The target was an AMP-binding protein from Xanthomonadaceae, or possibly one domain of it.

Target sequence: MLLAHRQSAALLTPRDDRHTVLLDADAALWACASTQAPTVALHPQHPAYVLYTSGSTGTPKGVINTHAGIDNRLQWMQQALQLQPEQRVLQKTPVGFDVSVWELFWPLRVGARLVLSEPGGHKDPAYLIDLIERTGVDTVHFVPSMLRVFLDVLPQ

Starting minibinder sequence: LRKLRLIISFDGRPFFISAELPFGSNGRSFKLLFIETDKDDPNKVYVYLYERDSSGKKYASKYTYDFDSNSFIISEEFTDDELEKLLL

Structure prediction before any mutation:
């Protein structure tokens, strides 16, 4: 199964053996679906997600991450940083990078708030400052090069 | 005044520093001076921030993160003279 939007689905090669659900057009397909947690037997070593890297050979490589792996990461982060339900985490890292996974799931695990940036907003420090101010974000991630740029743009 | 918590990833290894910056503070400013690893312990990282408070007082803060214990070790403050030596 493929989940997409109309615009993003147009970028992909069509396949007859793949069921596609369009999140922006097919909302009626799940409007009456159960809101209960699915009954699925899970093991900690089961695959949870796959991320593709650039690979040194120019061919992207899929990296499989288990349920135990992401759970252990989020547990460690919560022990170290003690995120509270009233706090707000900015999600800005593109979803192809592993940082995005904890930006998404850490606040959801704790019952905190997830604040979404616009696509490409992670490249624009002035946009990020405005977003943080308007939404009350209190938790944000940077690599050092982007942190330097962000701090240099902050109001003096 | 609001505080902004910064989480930093360095050199392909995620490490976390909880630096609480006063966001929207009048007259306060922050700059990243540099990040360095310990010469002998690859599991220790140091983050140096330069600060100017609302009174115009200048100082740097050193934050230490230890990947083995997943904890911050004591931050230090530097005077203007110590900062000049640190900046070289």
């Amino acid at each position: 199964m493929l989940l997409a939007h109309r615009q993003s689905a147009a970028l992909l090669t069509p396949r007859d053996d793949r069921h596609t659900v369009l999140l922006d057009a097919d909302a009626a397909l799940w409007a009456c679906a159960s809101t209960q947690a699915p009954t699925v037997a899970l093991h900690p070593q089961h695959p949870a997600y796959v991320l593709y890297t650039s690979g040194s050979t120019g061919t992207p490589k899929g990296v499989i991450n288990t349920h135990a792996g992401i759970d252990n990461r989020l547990q460690w982060m919560q022990q170290a940083l003690q995120l509270q339900p009233e706090q707000r985490v900015l999600q800005k890292t593109p979803v192809g990078f592993d940082v995005s996974v904890w930006e998404l799931f850490w606040p959801l695990r704790v019952g905190a708030r997830l604040v979404l940036s616009e696509p490409g907003g992670h490249k624009d420090p002035a946009y990020l400052i405005d977003l943080i101010e308007r939404t009350g974000v209190d938790t944000v991630h940077f690599v050092p090069s982007m942190l330097r740029v962000f701090l240099d743009v902050l109001p003096q | 005044l609001r505080k902004l918590r910064l989480i930093i990833s360095f050199d392909g290894r995620p490490f976390f520093i909880s630096a609480e910056l006063p966001f929207g503070s009048n007259g306060r400013s922050f700059k990243l001076l540099f990040i360095e690893t310990d010469k002998d312990d690859p599991n220790k990282v140091y983050v140096y921030l330069y600060e100017r408070d609302s009174s115009g007082k200048k100082y740097a803060s050193k934050y230490t993160y230890d990947f083995d214990s997943n904890s911050f070790i004591i931050s230090e403050e530097f005077t203007d003279d110590e900062l000049e030596k640190l900046l070289l």

All structures were computer models, and every effect on binding was predicted from them rather than measured.

The first trial changed the binder's leucine 4 to isoleucine, and the variant outperformed the starting design in silico. In the binder's first strand, Leu4 had rested against the target's Ile132, Val137, Asp138, Val140 and Phe150, whereas Ile4 kept only Asp138. Nearby, the binder's Arg5 gained a hydrogen bond to the target's Thr139, while the binder's Asn70 lost hold of the target's Trp76. So why would less contact help? Isoleucine branches at its beta carbon and favors extended backbones, so it may have steadied a strand that paired with the target's own. This variant became the parent sequence.

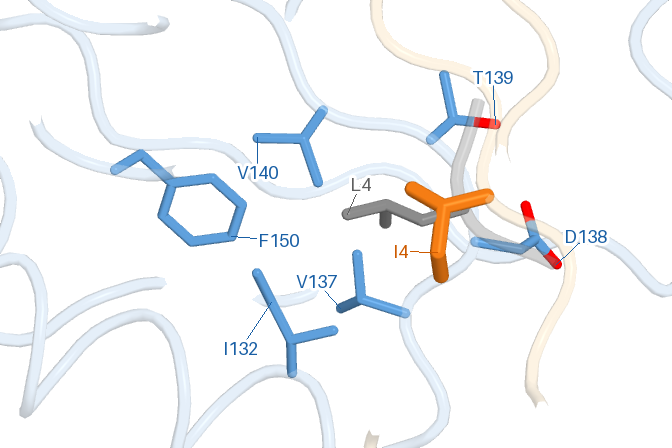
Leucine 4 to isoleucine near the target's Ile132, Asp138, Val140 and Phe150, with the old side chain gray, the new one orange and target residues blue. The close-ups each come from a single predicted structure, whose polar contacts are dashed; the text goes by what most predictions agree on, which may be fewer bonds.

The second trial took leucine 6 to phenylalanine, which outperformed the parent sequence in silico. Leu6, on the same face of that strand, had touched the target's Phe142 and Leu147. Phe6 kept both and also reached Val140 and Phe150, which position 4 had given up. The larger ring probably filled this hydrophobic patch more completely. The edit was carried forward.

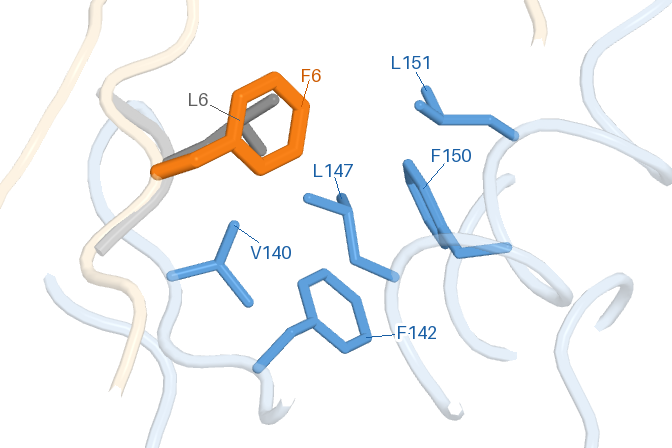
Leucine 6 to phenylalanine among the target's Val140, Phe142, Leu147 and Phe150.

Next came isoleucine 7 to glutamine, and it underperformed in silico by a wide margin. Ile7 had nestled among the target's Leu81, Trp102, Trp106, Thr139 and His141. Gln7 kept the backbone hydrogen bonds to Val140 and Phe142, stayed against Trp102 and His141, and even donated or accepted a hydrogen bond at Trp102, but it lost the rest. Burying an amide costs it its water, and the new bond apparently could not repay that along with the lost packing. Ile7 stayed.

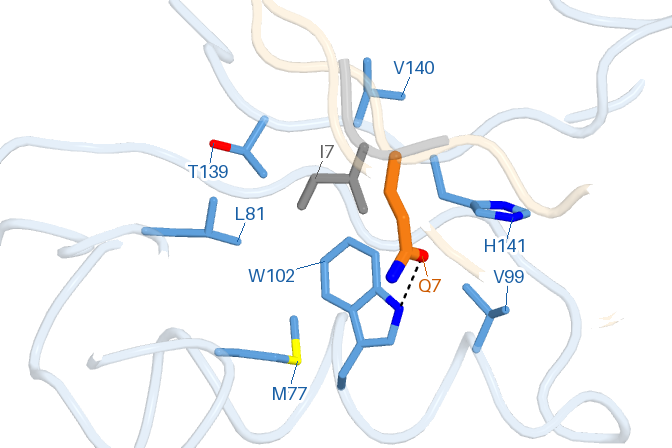
Isoleucine 7 to glutamine beside the target's Leu81, Trp102, Thr139 and His141.

With leucine 33 to arginine, the fourth trial heavily underperformed the parent sequence in silico. This residue, in the binder's third strand, made a backbone hydrogen bond to the target's Arg148 both before and after the edit. The contacts did not explain the drop, and the edit was discarded.

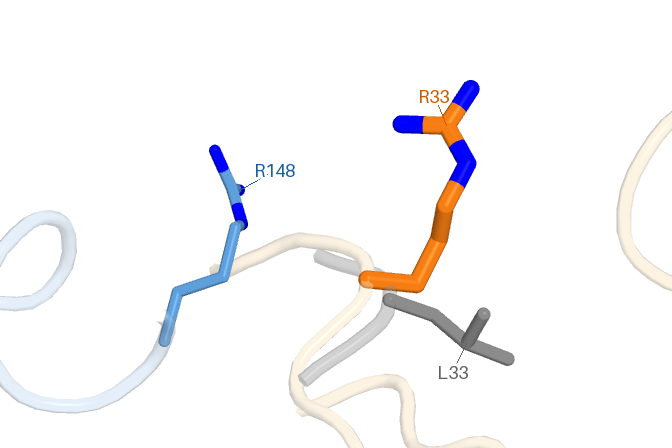
Leucine 33 to arginine near the target's Arg148.

The fifth trial combined isoleucine 4 to valine with leucine 49 to isoleucine, and the pair underperformed badly in silico. Val4 still touched the target's Asp138. In the binder's fourth strand, Leu49 had grazed the target's Leu151, whereas Ile49 had no lasting contact, and the binder's Pro14 came away from the target's Trp76. These small shifts gave no clear explanation, and neither edit could be blamed alone. Both were dropped.

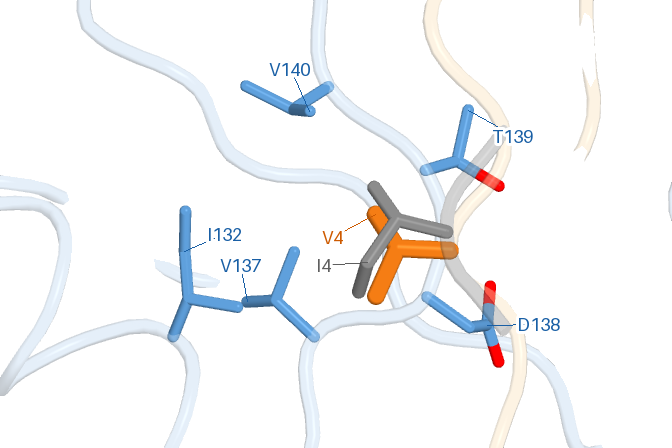
Isoleucine 4 to valine near the target's Ile132, Val137, Asp138 and Val140.

Alanine 19 to leucine and aspartate 81 to serine came together in the sixth trial, which outperformed the parent sequence in silico. In the binder's second strand, Ala19 had made no regular contact, while the longer Leu19 just brushed the target's Leu151. The binder's position 81, in a helix, stayed off the target either way. Elsewhere, the binder's Arg2 gained a hydrogen bond to the backbone of the target's Glu133, while the binder's Phe23 and Leu32 lost the target's Leu154 and Leu147, respectively. Extra hydrophobic cover near Leu151 may have helped, but the edits were never separated. Both entered the parent sequence.

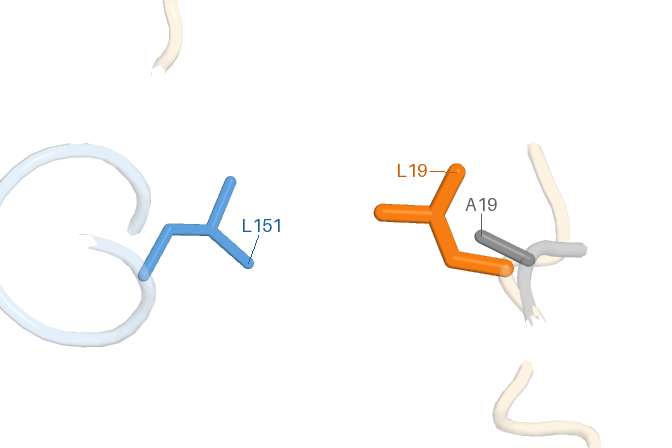
Alanine 19 to leucine beside the target's Leu151.

The seventh trial, phenylalanine 78 to isoleucine, performed on a par with this new parent sequence in silico. Neither side chain, in the binder's sixth strand, engaged the target, so the lost ring had no partner there to miss. The edit was not kept.

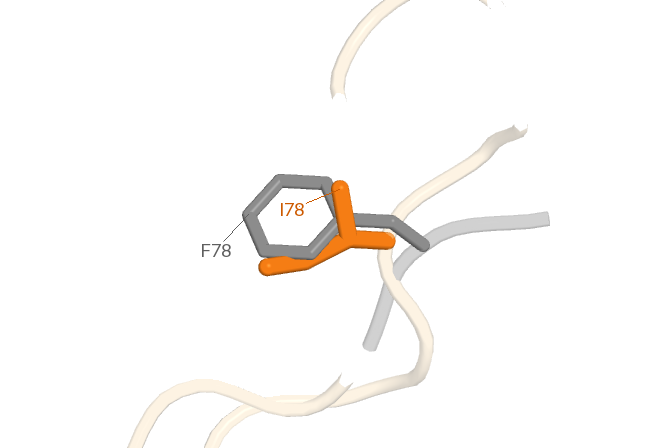
Phenylalanine 78 to isoleucine, with no target residue close enough to draw.

Phenylalanine 72 to threonine made no real difference in silico and was set aside. A large aromatic group became a small polar one in that same strand, but neither had a lasting contact with the target.

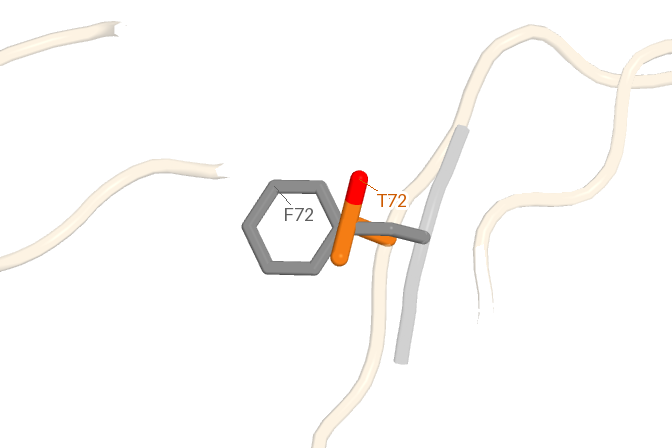
Phenylalanine 72 to threonine, with no target residue near enough to show.

In the ninth trial, phenylalanine 30 to valine matched the parent sequence in silico. Phe30, in the third strand, had leaned on the target's Leu151, which the shorter valine only skimmed. Meanwhile, the binder's Phe23 and Leu32 recovered their contacts with the target's Leu154 and Leu147, perhaps offsetting the loss. Phe30 was retained.

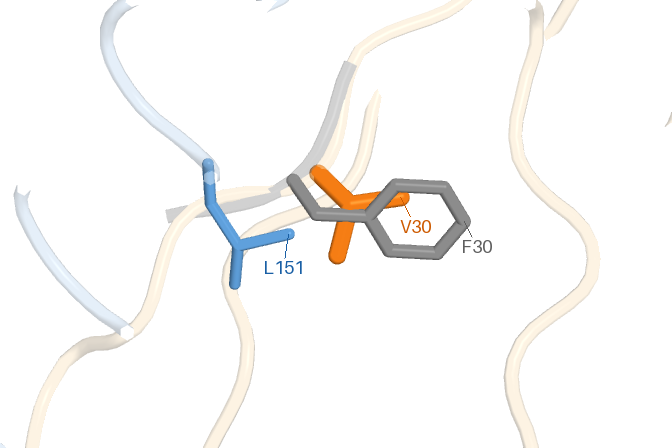
Phenylalanine 30 to valine next to the target's Leu151.

Then arginine 28 to methionine left performance essentially unchanged in silico. From a binder loop, both side chains made only glancing contact with the target's Pro155 and Gln156. The positive charge seemed to matter little at this fringe, and the edit was not adopted.

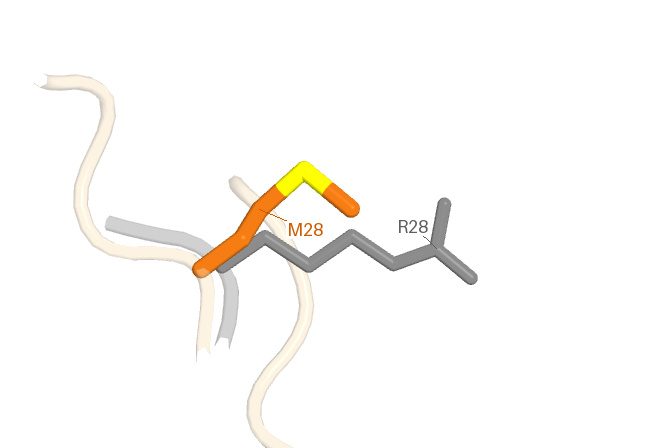
Arginine 28 to methionine, with no target residue within drawing range.

The eleventh trial returned to leucine 33 to arginine, and this time the variant ran level with the parent sequence in silico. Here Leu33 had only grazed the target's Arg148. Arg33 made a backbone hydrogen bond to it, and the binder's Leu19 settled more firmly on the target's Leu151. The earlier penalty may therefore have depended on the surrounding sequence, which now differed at positions 19 and 81. Leu33 remained.

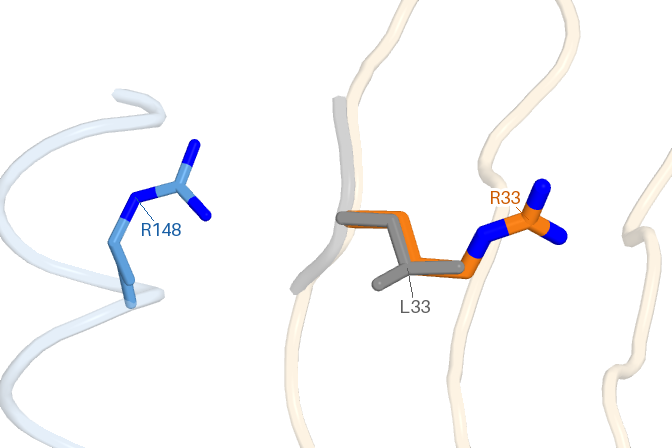
Leucine 33 to arginine alongside the target's Arg148.

The twelfth trial made the edit isoleucine 4 to asparagine, which underperformed in silico. Where Ile4 had sat against the target's Asp138, Asn4 only brushed Ile132, Val137 and Asp138. The binder's Arg2 lost its bond to the backbone of the target's Glu133, although the binder's Phe23 regained the target's Leu154. Asparagine is polar and a poor strand former, so this fitted the idea that position 4 supported the paired strand. Ile4 was kept.

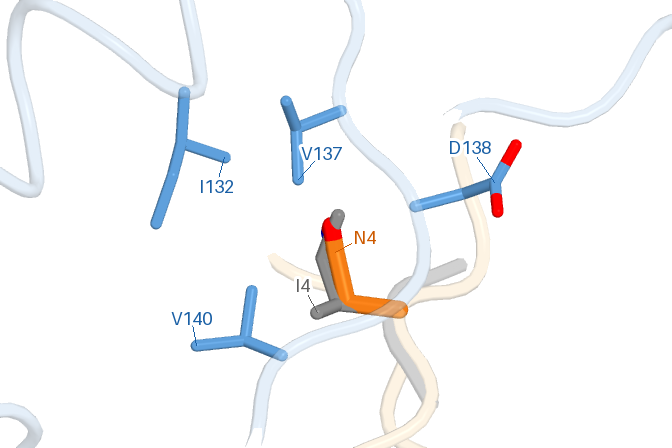
Isoleucine 4 to asparagine near the target's Ile132, Val137, Asp138 and Val140.

Glutamate 20 to phenylalanine neither outperformed nor underperformed the parent sequence in silico. Neither residue, in the second strand, held on to the target, so the added hydrophobic surface found no partner there. It was not carried forward.

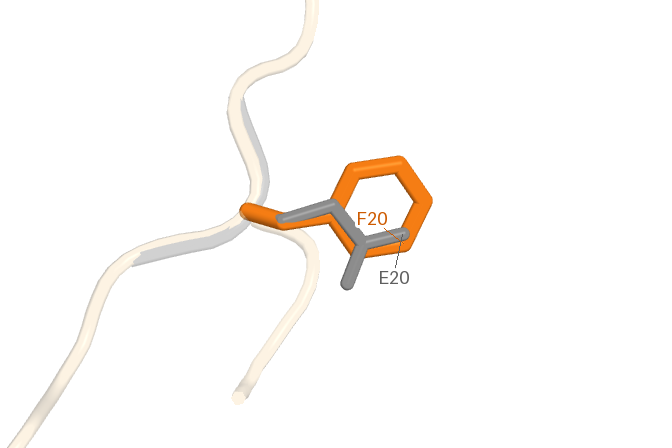
Glutamate 20 to phenylalanine, with no target residue close enough to appear.

For serine 55 to asparagine, the result in silico was a tie. This exchanged small polar residues in a binder loop off the interface. The binder's Leu32 regained the target's Leu147 without evident benefit, and the parent sequence stood.

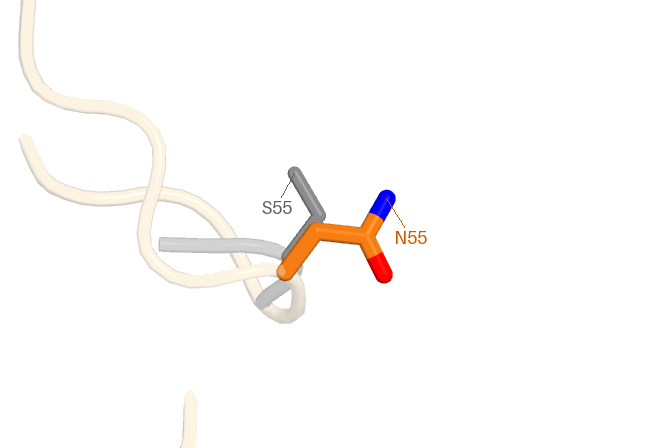
Serine 55 to asparagine, with no target residue near enough to draw.

The fifteenth trial paired leucine 33 to arginine with aspartate 68 to asparagine, and it performed much like the parent sequence in silico. Again, a light touch on the target's Arg148 became a backbone hydrogen bond, and the binder's Leu19 closed in on the target's Leu151. Position 68, in a loop, had no stable contact with or without its charge. Neither edit was kept.

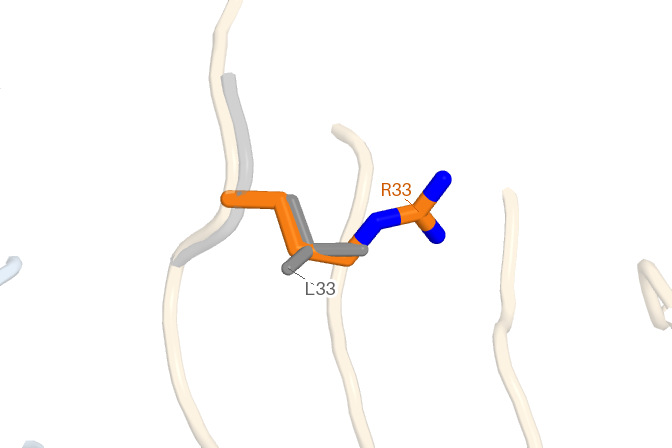
Leucine 33 to arginine, with no target residue drawn.

Leucine 21 to isoleucine, together with phenylalanine 30 to valine, also drew even in silico. Ile21, in the second strand, preserved leucine's contact with the target's Leu154. Val30 loosened the contact with the target's Leu151, while the binder's Phe23 and Leu32 regained Leu154 and Leu147, just as with that edit alone. The pair was set aside.

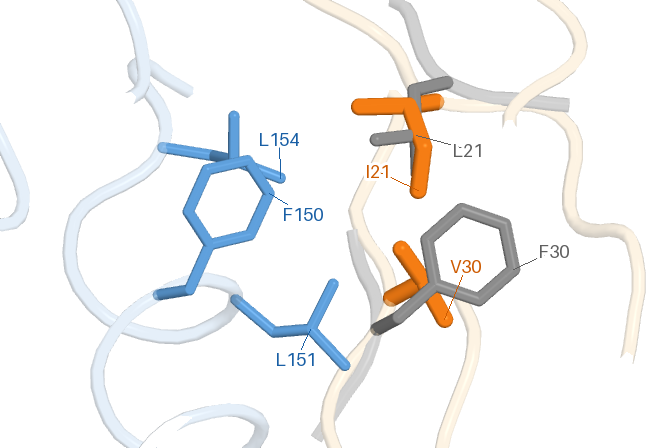
Leucine 21 to isoleucine and phenylalanine 30 to valine, by the target's Phe150, Leu151 and Leu154.

The seventeenth trial joined leucine 21 to isoleucine with phenylalanine 34 to glutamate, and performance in silico held steady. Ile21 again lay against the target's Leu154. In the third strand, Phe34 had skimmed the target's Arg148, but Glu34 formed no lasting contact despite carrying the opposite charge. These edits were not adopted either.

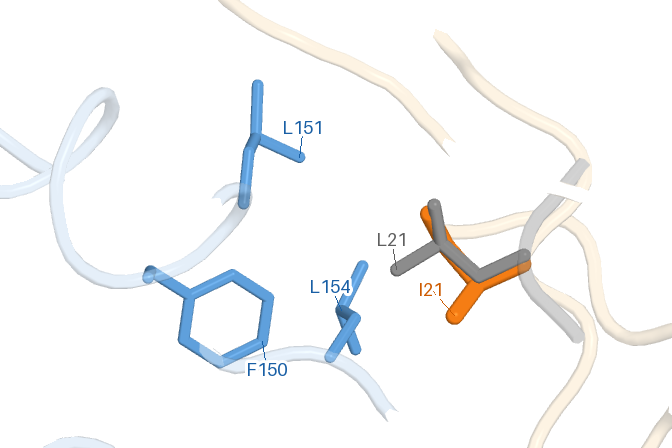
Leucine 21 to isoleucine near the target's Phe150, Leu151 and Leu154.

The best design overall was therefore the one from the sixth trial, carrying Ile4, Phe6, Leu19 and Ser81. It far outperformed the starting design in silico, and its interface was predicted with confidence.

Final sequence: LRKIRFIISFDGRPFFISLELPFGSNGRSFKLLFIETDKDDPNKVYVYLYERDSSGKKYASKYTYDFDSNSFIISEEFTDSELEKLLL

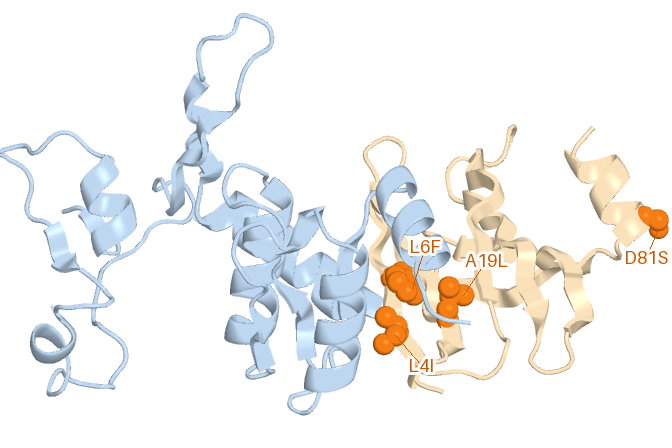
The final complex, with the target pale blue, the binder pale orange and the side chains that differ from the start as orange spheres.

So what did this target want from a binder? Above all, the predictions favored a strand in which binder residues 5, 7 and 9 paired backbone to backbone with the target's Asp138, Val140 and Phe142. Along it, they favored isoleucine over leucine or asparagine at position 4, an aromatic ring at position 6 for the patch around Phe142 and Phe150, and hydrophobic isoleucine at position 7 against Leu81, Trp102 and Trp106.

Other contacts persisted without being tested by an edit. The binder's Arg2 and Arg5 hydrogen-bonded to target backbone, and its Ser9 to His141. Its Ile8, Leu32 and Ile35 covered the target's Pro144, and its Phe23 lay against Ile129 and Ile132. Near the target's Leu151 and Leu154, the models tolerated different hydrophobic side chains at binder positions 21 and 30, and Leu19 with Ser81 was favored only as a pair.

The predictions argued against polar amides at positions 4 and 7, even one that added a hydrogen bond, and against combining Val4 with Ile49. Arginine at position 33 was neutral at best, and single edits away from the interface brought no predicted gain.